The target was a protein from Gammaproteobacteria containing a lysozyme inhibitor LprI-like N-terminal domain, possibly represented here by a single domain. The site was mostly helical, mixing charged, polar and hydrophobic side chains, and included a loop near the N-terminus.

Target sequence: MMLKFVIYSALSFVISLVHASDMKMADNCTMSGSQADMTECAAQQHHKQKVILNNAFEEVLAIAKSKNQGFGPQIDNIQSSQNAWEQYAEQDCQLLMTWGGSIASMQYHLCMTEHYKQRQKSIQAYICHPALGPCTQ

The binder was a nanobody (VHH), with the starting sequence: QVQLVESGGGLVQPGGSLRLSCAASGFTFRDYAMNWYRQVPGQGLEWVTSILNNGNTLYADSVKGRFTVSRDNPKSTVSLQMNSLKPEDTGVYYCMAMGERWYTDKHWGQGTQVTVSS

Predicted complex (target, then binder):
Amino acid sequence: MMLKFVIYSALSFVISLVHASDMKMADNCTMSGSQADMTECAAQQHHKQKVILNNAFEEVLAIAKSKNQGFGPQIDNIQSSQNAWEQYAEQDCQLLMTWGGSIASMQYHLCMTEHYKQRQKSIQAYICHPALGPCTQ
Amino acid sequence: QVQLVESGGGLVQPGGSLRLSCAASGFTFRDYAMNWYRQVPGQGLEWVTSILNNGNTLYADSVKGRFTVSRDNPKSTVSLQMNSLKPEDTGVYYCMAMGERWYTDKHWGQGTQVTVSS
């Protein structure tokens, strides 16, 4: 019982929250039809990934706070990194809109979706270092 | 001036139901994704459910099938119907609004206590 609670409190919440975030979102529109239909579908994917990343980030912050280590990534720096990443991602994807045309908004949304997916993976490095043991997700 | 106020928490027996509400003001509600999180005693913050701008919903596996989120844009409210409640659902439930600028445009409510006691 006590050992199960320790394991549960240490890393099991990361696995549960990340698992919920990694589960299929049953909101699948189809990238087909008119340009307006495809743009709306891309926008839904973008907003879905925004929620998924927020979940993963709040979990990362919670785990980082609970570990309370005197080394490795600190809470203030994790938060600053996320803010800088958001600004970069928005500006990077806004460049695609400068080509114009009816696909511009769709391209922006698809670009942002990919940035969110990659960021979800990269933030795990803030709470886990392979040299300190297996990273439980 | 952004304000989120949760209500509807309380004490309920296992298997019972509660309906939480979150009243929002100070922003254009229809433009925000609305989220429910919970703080479980002795544990971190846990995502429960989200409802997107377009009405699409997302659920954590632990609540799927038991909880239903909805929004009323004219009244600037989001609601969480919680059925078949378990002791594991005990916690402080927070409403969170997430705007266009994801990280810098997040707003949290004060929370409402839900206690499921056998």

Numbering was sequential along each chain and followed no antibody scheme. All structures and binding effects were model predictions, and experiments might show otherwise. A script chose the mutations, and each variant was built on and compared with the best design so far, called the current lead.

The first variant changed tyrosine 103 to valine in CDR3. The starting design had no reliable pose, so the tyrosine's contacts were unknown. The variant was predicted to bind better and became the current lead. Val103 rested against target Gln82, Asn83 and Glu86, suggesting that a compact side chain fitted this helical surface more easily than an aromatic ring.

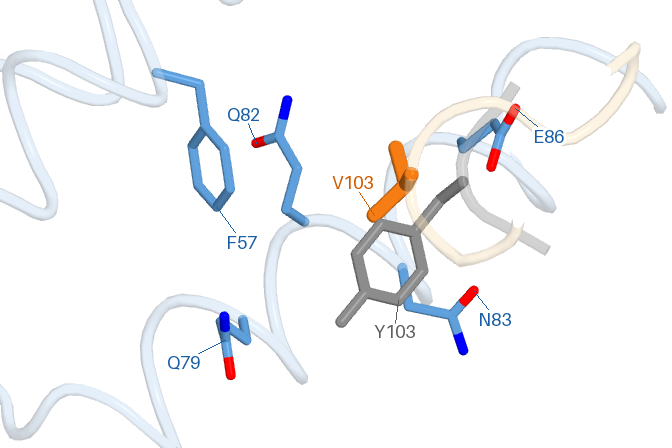
Tyrosine 103 to valine near target Gln82, Asn83 and Glu86, with the old side chain gray, the new one orange and target residues blue. Each close-up shows one of several predicted models, with close polar atoms joined by dashes; the text follows the consensus of the predictions, so the two can differ.

In CDR3, mutation of lysine 106 to serine replaced a residue that hydrogen-bonded to target Asn54 and formed a salt bridge with target Glu58. The variant came out far behind in the prediction and could not be placed reliably. Serine, short and uncharged, probably could not maintain either interaction.

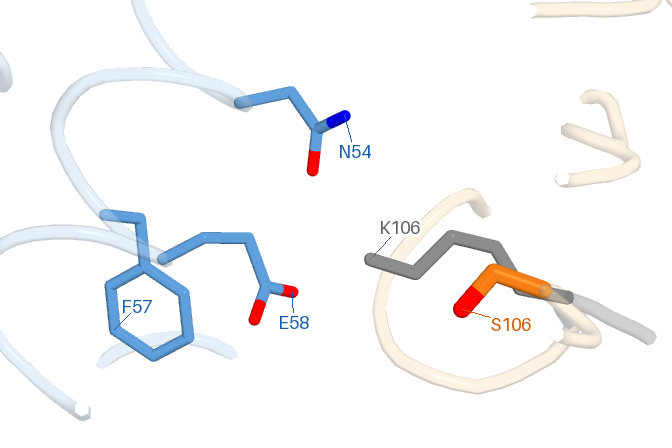
Lysine 106 to serine, with target Asn54, Phe57 and Glu58.

Asparagine 35 to glycine, in CDR1, was combined with valine 103 to methionine. The asparagine had grazed target Val51, while the valine lay against target Gln82, Asn83 and Glu86. Predicted binding was much worse, and the pose became uncertain. Methionine may have been too long, or glycine may have loosened the nanobody's fold.

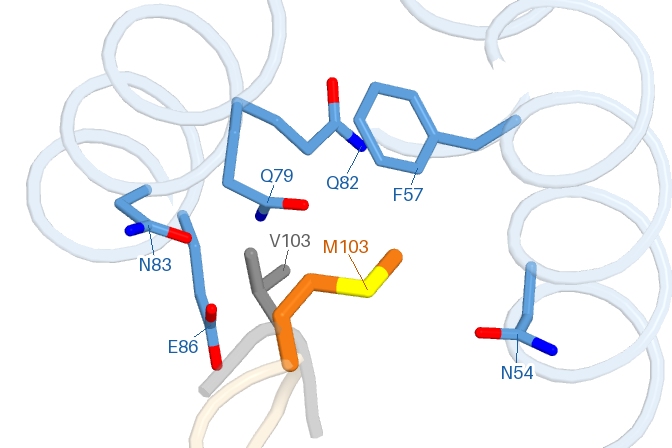
Valine 103 to methionine, with target Phe57, Gln82, Asn83 and Glu86.

Two CDR2 mutations followed, leucine 52 to isoleucine and leucine 58 to arginine, at residues resting on target His47 and Lys48, respectively. The pair scored far below the current lead, with no well-defined complex. Isoleucine's different branching could have disturbed the fit, and arginine could have been repelled by target Lys48, but their effects were not separated.

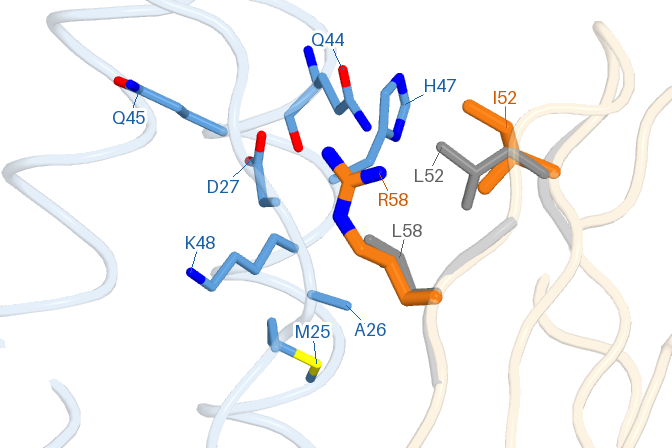
Leucine 52 to isoleucine and leucine 58 to arginine, overlaid on the earlier pose near target His47 and Lys48.

Valine 103 to arginine altered the residue lying against target Gln82, Asn83 and Glu86. This mutation was expected to hurt binding, and it left the pose unresolved. Although a positive charge might have complemented target Glu86, the results with tyrosine, methionine and arginine together suggested limited room for large side chains.

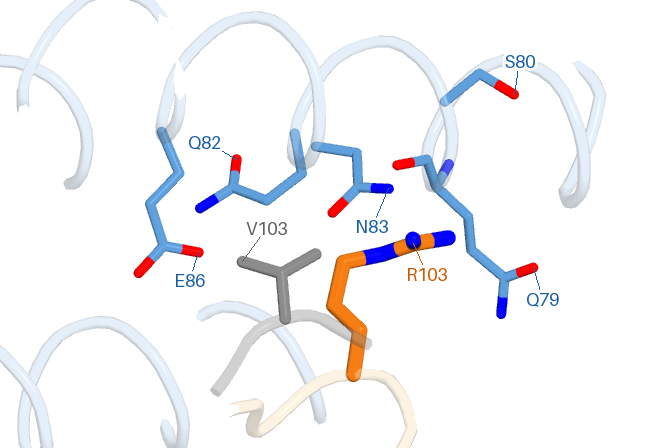
Valine 103 to arginine, with target Gln82, Asn83 and Glu86.

Methionine 98 to arginine changed a CDR3 side chain nestled against target Lys50 and Asn54. The variant was predicted to bind worse and had no dependable pose. Methionine could lie along the hydrocarbon part of the target lysine, whereas arginine presumably brought like charges together.

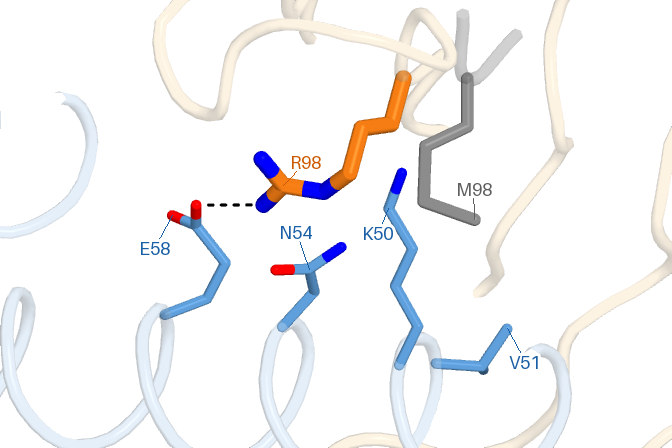
Methionine 98 to arginine, with target Lys50, Val51 and Asn54.

The next variant carried asparagine 56 to tyrosine in CDR2 and glycine 99 to methionine in CDR3. The asparagine had hydrogen-bonded to target Glu40, and the glycine had only brushed target Lys50. It fell far behind in the prediction, without a settled pose. Both mutations added bulk, so either might have crowded the interface.

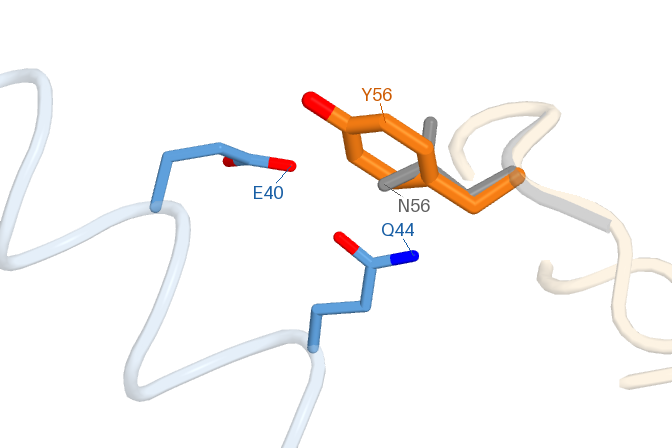
Asparagine 56 to tyrosine, overlaid on the earlier pose near target Glu40 and Gln44.

Lysine 106 to histidine revisited the binder's partner for target Asn54 and Glu58. The variant scored far below the current lead, and its placement was unreliable. Histidine can form hydrogen bonds but is shorter and mostly neutral, so polarity alone appeared insufficient.

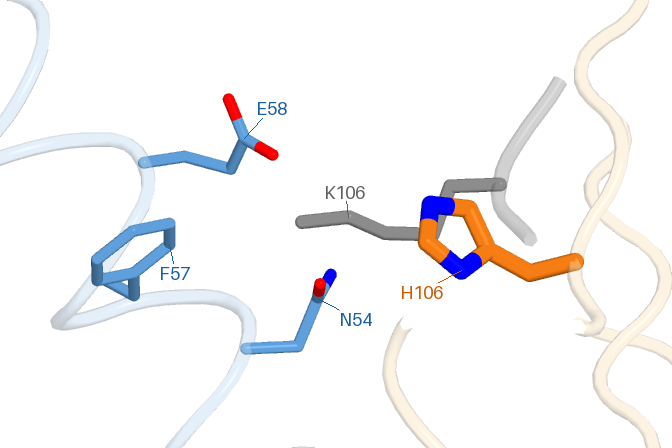
Lysine 106 to histidine, with target Asn54, Phe57 and Glu58.

Glutamate 100 to glutamine removed a CDR3 charge in marginal contact with target Lys50, Glu86 and Glu90. Predicted binding was essentially unchanged, and the current lead was retained. Gln100 just reached target Glu86, and the salt bridge between binder Arg101 and target Glu90 disappeared. Neither the glutamate's charge nor that bridge seemed decisive in this pose.

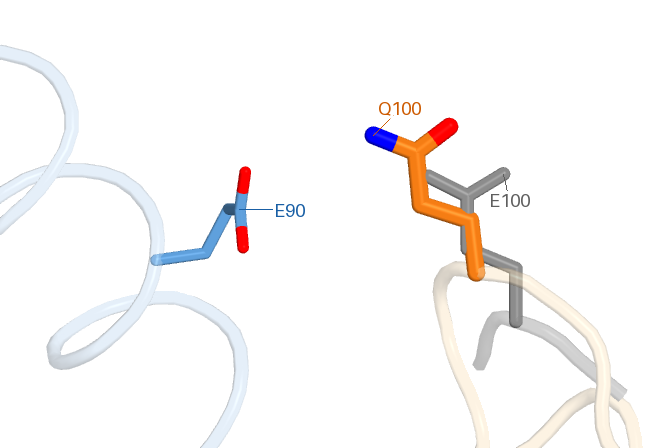
Glutamate 100 to glutamine, with target Glu90.

Arginine 101 to leucine and tryptophan 102 to glycine were introduced together in CDR3. The arginine had formed a salt bridge with target Glu90. The tryptophan had lain against target Lys50, Leu53, Asn54 and Tyr116, hydrogen-bonding to Tyr116 and, through the backbone, to Glu86. The variant came out ahead in the prediction and became the current lead.

The pose shifted. Leu101 settled against target Glu86 and Gln87, with a backbone hydrogen bond to target Tyr116, while Gly102 made only glancing contacts. Binder Val103 exchanged target Asn83 for Leu53, and binder Glu100 gained a backbone hydrogen bond to target Lys50, though it also approached the like-charged Glu90. A smaller, more flexible loop may have seated better, but neither mutation could be credited alone.

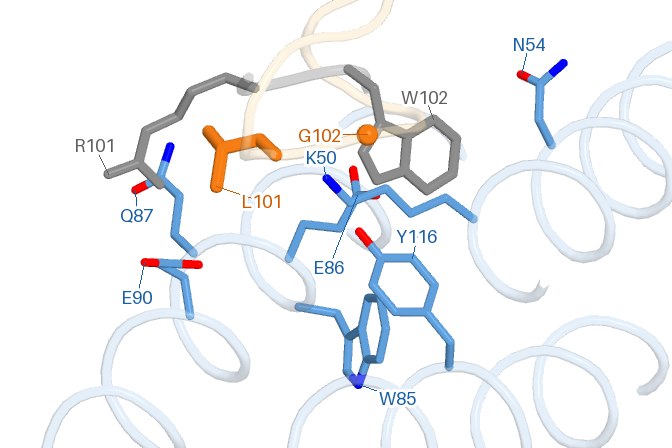
Arginine 101 to leucine and tryptophan 102 to glycine, with target Lys50, Glu86, Gln87, Glu90 and Tyr116.

Leucine 58 to valine was paired with glycine 99 to glutamine. The leucine now rested on target Gln44 and His47, and the glycine still skimmed target Lys50. The combination was expected to hurt binding greatly and yielded no trustworthy pose. Valine may have fallen short of the helix, or glutamine may have distorted a turn that needed glycine.

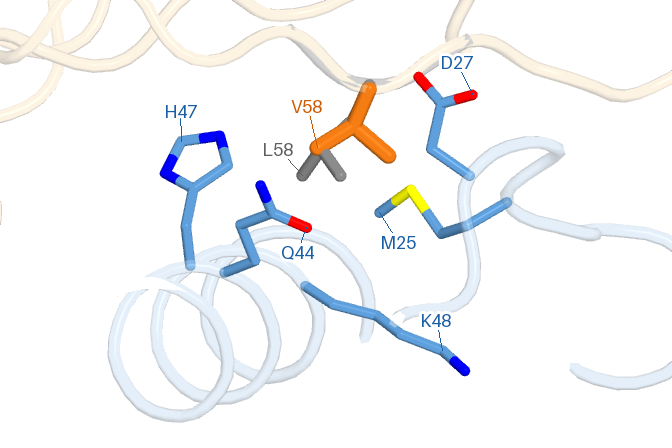
Leucine 58 to valine, overlaid on the earlier pose near target Gln44, His47 and Lys48.

Asparagine 35 to glycine returned alongside serine 50 to alanine in CDR2. The asparagine lightly contacted target His47 and Val51, and the serine both touched and hydrogen-bonded to that histidine. The variant was predicted to bind much worse, with its position undetermined. Losing polar groups around target His47 was a plausible cause, although neither mutation was tested alone.

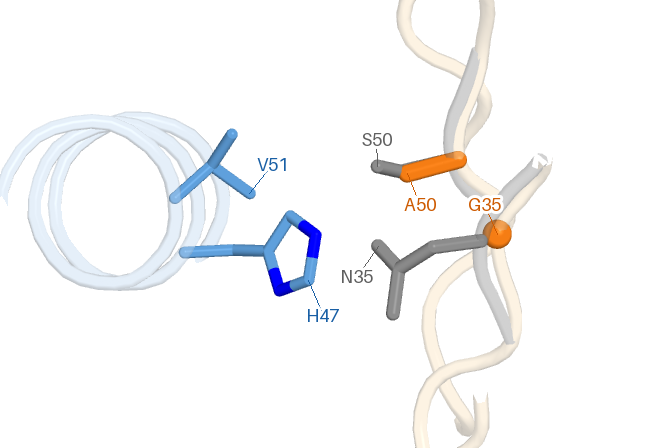
Asparagine 35 to glycine and serine 50 to alanine, overlaid on the earlier pose near target His47 and Val51.

Serine 50 to lysine and threonine 57 to histidine changed CDR2 residues that had, respectively, hydrogen-bonded to target His47 and grazed target Asp27. This variant scored far below the current lead and lacked a clear binding mode. Lysine may have fitted poorly where a small hydroxyl had met the target histidine, though the second mutation could have contributed.

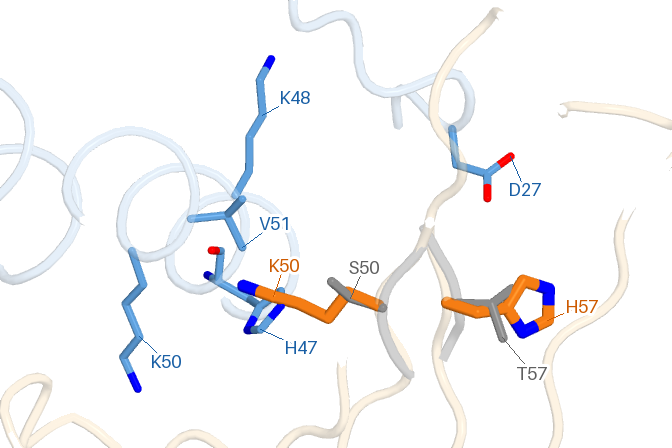
Serine 50 to lysine and threonine 57 to histidine, overlaid on the earlier pose near target Asp27 and His47.

Leucine 52 to arginine, at a contact with target His47, was combined with lysine 106 to leucine, at the link to target Asn54 and Glu58. The prediction put the variant far behind, with no reliable pose. Losing the lysine's charge might have sufficed, given the earlier single mutations, so the arginine's effect remained unclear.

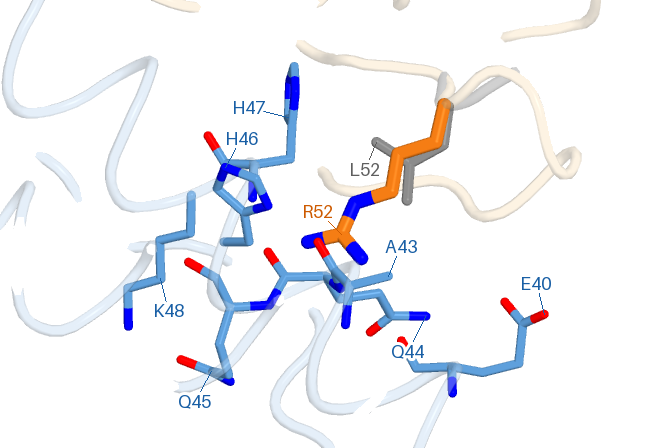
Leucine 52 to arginine, overlaid on the earlier pose near target Ala43, Gln44 and His47.

Glycine 99 to tyrosine and lysine 106 to threonine replaced a slight contact with target Lys50 and the bonds to target Asn54 and Glu58. Much worse binding was predicted, and the complex was poorly defined. Threonine could not supply the salt bridge, and tyrosine may have added crowding.

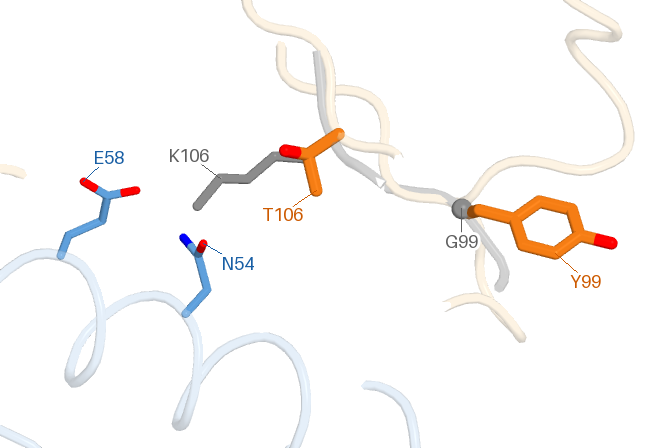
Glycine 99 to tyrosine and lysine 106 to threonine, overlaid on the earlier pose near target Asn54 and Glu58.

In CDR3, leucine 101 to phenylalanine accompanied threonine 104 to serine. The leucine had contacted target Glu86, Gln87 and Tyr116, while the threonine touched target Asn83 and hydrogen-bonded to Glu86 through side chain and backbone. The variant scored below the current lead. In a shifted pose, Phe101 lay on target Glu90 and Ser104 had no persistent contact. Binder Leu45 reached target Glu58, but binder Trp47, Asp61 and Lys64 lost contacts with the target loop, suggesting that a local change had displaced the wider interface.

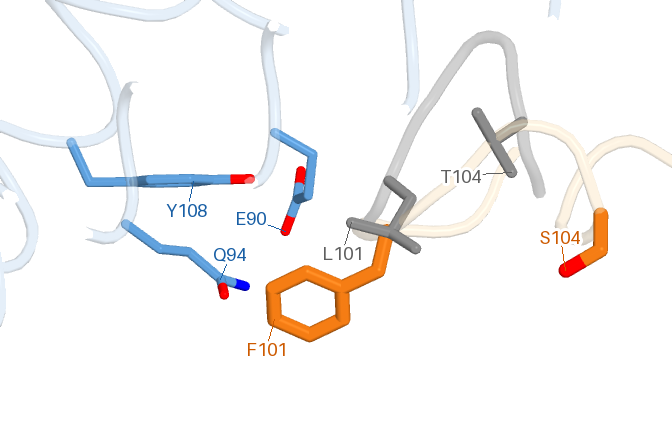
Leucine 101 to phenylalanine and threonine 104 to serine, with the earlier binder overlaid on the new pose near target Glu90, Gln94 and Tyr108.

Asparagine 54 to threonine and asparagine 56 to serine altered two CDR2 residues that hydrogen-bonded to target Glu40, the latter also touching target Gln44. The variant was predicted to bind far better and became the current lead. Both new residues retained hydrogen bonds to target Glu40, and Ser56 now lay against it. Binder Leu52, Asp61 and Lys106 gained close contacts with target Ala43, Ala26 and Asn54, respectively. The shorter hydroxyl side chains perhaps allowed a closer approach, though their individual contributions were unknown.

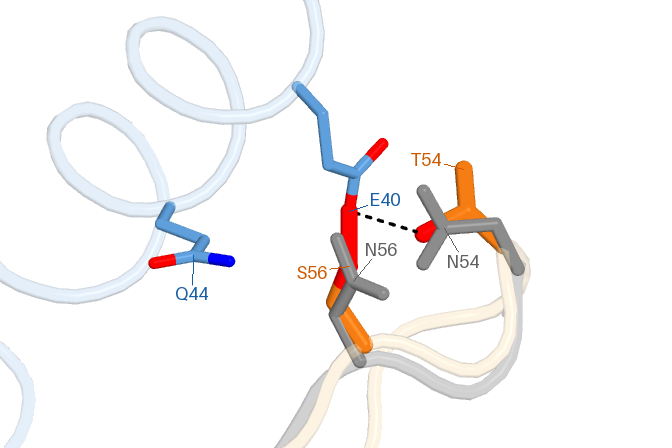
Asparagine 54 to threonine and asparagine 56 to serine, with target Glu40 and Gln44.

Leucine 52 to glutamine changed a side chain now fitted against target Ala43, Gln44 and His47. The variant came out far behind in the prediction and lost its defined pose. Together with the paired isoleucine and arginine mutations, this suggested that leucine's hydrophobicity, and possibly its shape, mattered here.

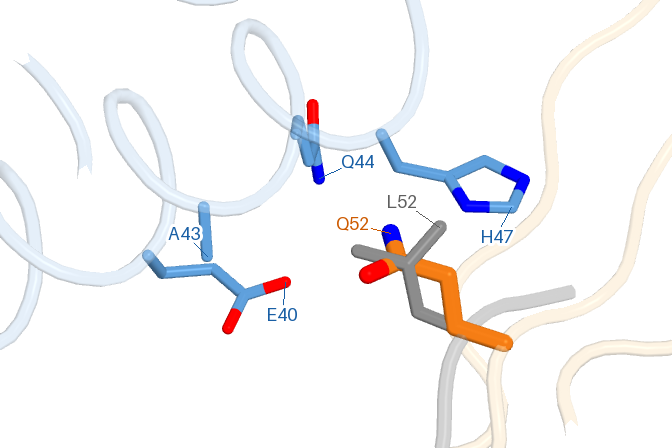
Leucine 52 to glutamine, with target Glu40, Ala43, Gln44 and His47.

The best design carried asparagine 54 to threonine, asparagine 56 to serine, arginine 101 to leucine, tryptophan 102 to glycine and tyrosine 103 to valine. It was predicted to bind far better than the starting design, with a confidently modelled interface.

Final sequence: QVQLVESGGGLVQPGGSLRLSCAASGFTFRDYAMNWYRQVPGQGLEWVTSILNTGSTLYADSVKGRFTVSRDNPKSTVSLQMNSLKPEDTGVYYCMAMGELGVTDKHWGQGTQVTVSS

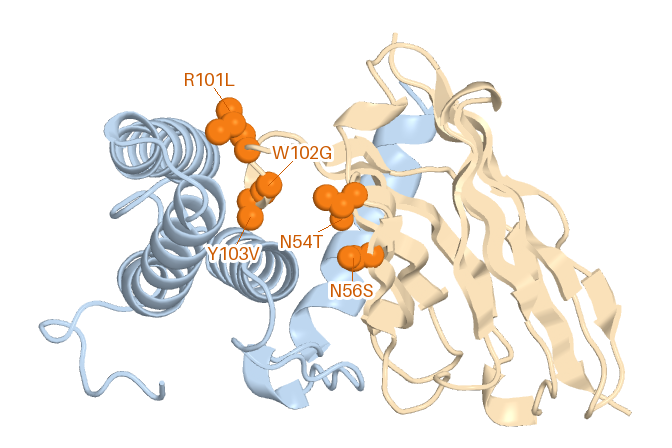
The whole final complex, with the target pale blue, the binder pale orange and side chains differing from the start as orange spheres.

Overall, the predictions favored compact side chains across the target's helices, supported by specific polar bonds. In CDR2, these were small hydroxyl residues at 54 and 56 for target Glu40 and leucine at 52 against target Ala43, Gln44 and His47. Paired mutations gave weaker support for keeping binder Asn35 and Ser50, which hydrogen-bonded to target His47, and Leu58 against target Gln44.

In CDR3, the predictions favored Met98 against target Lys50 and Asn54, Leu101 together with Gly102, and Val103 against target Leu53, Asn54, Phe57 and Gln82. Binder Thr104 hydrogen-bonded to target Glu86, and Lys106 supplied a long, positive partner for target Glu58 that no tested replacement matched. Framework contacts with the target's N-terminal helix and the loop from Met23 to Asp27 completed the interface but were never mutated. The changes to avoid were loss of the lysine at binder position 106, arginine at 98, large residues at 103, a polar residue at 52 and, less certainly, added bulk at 56 or 99.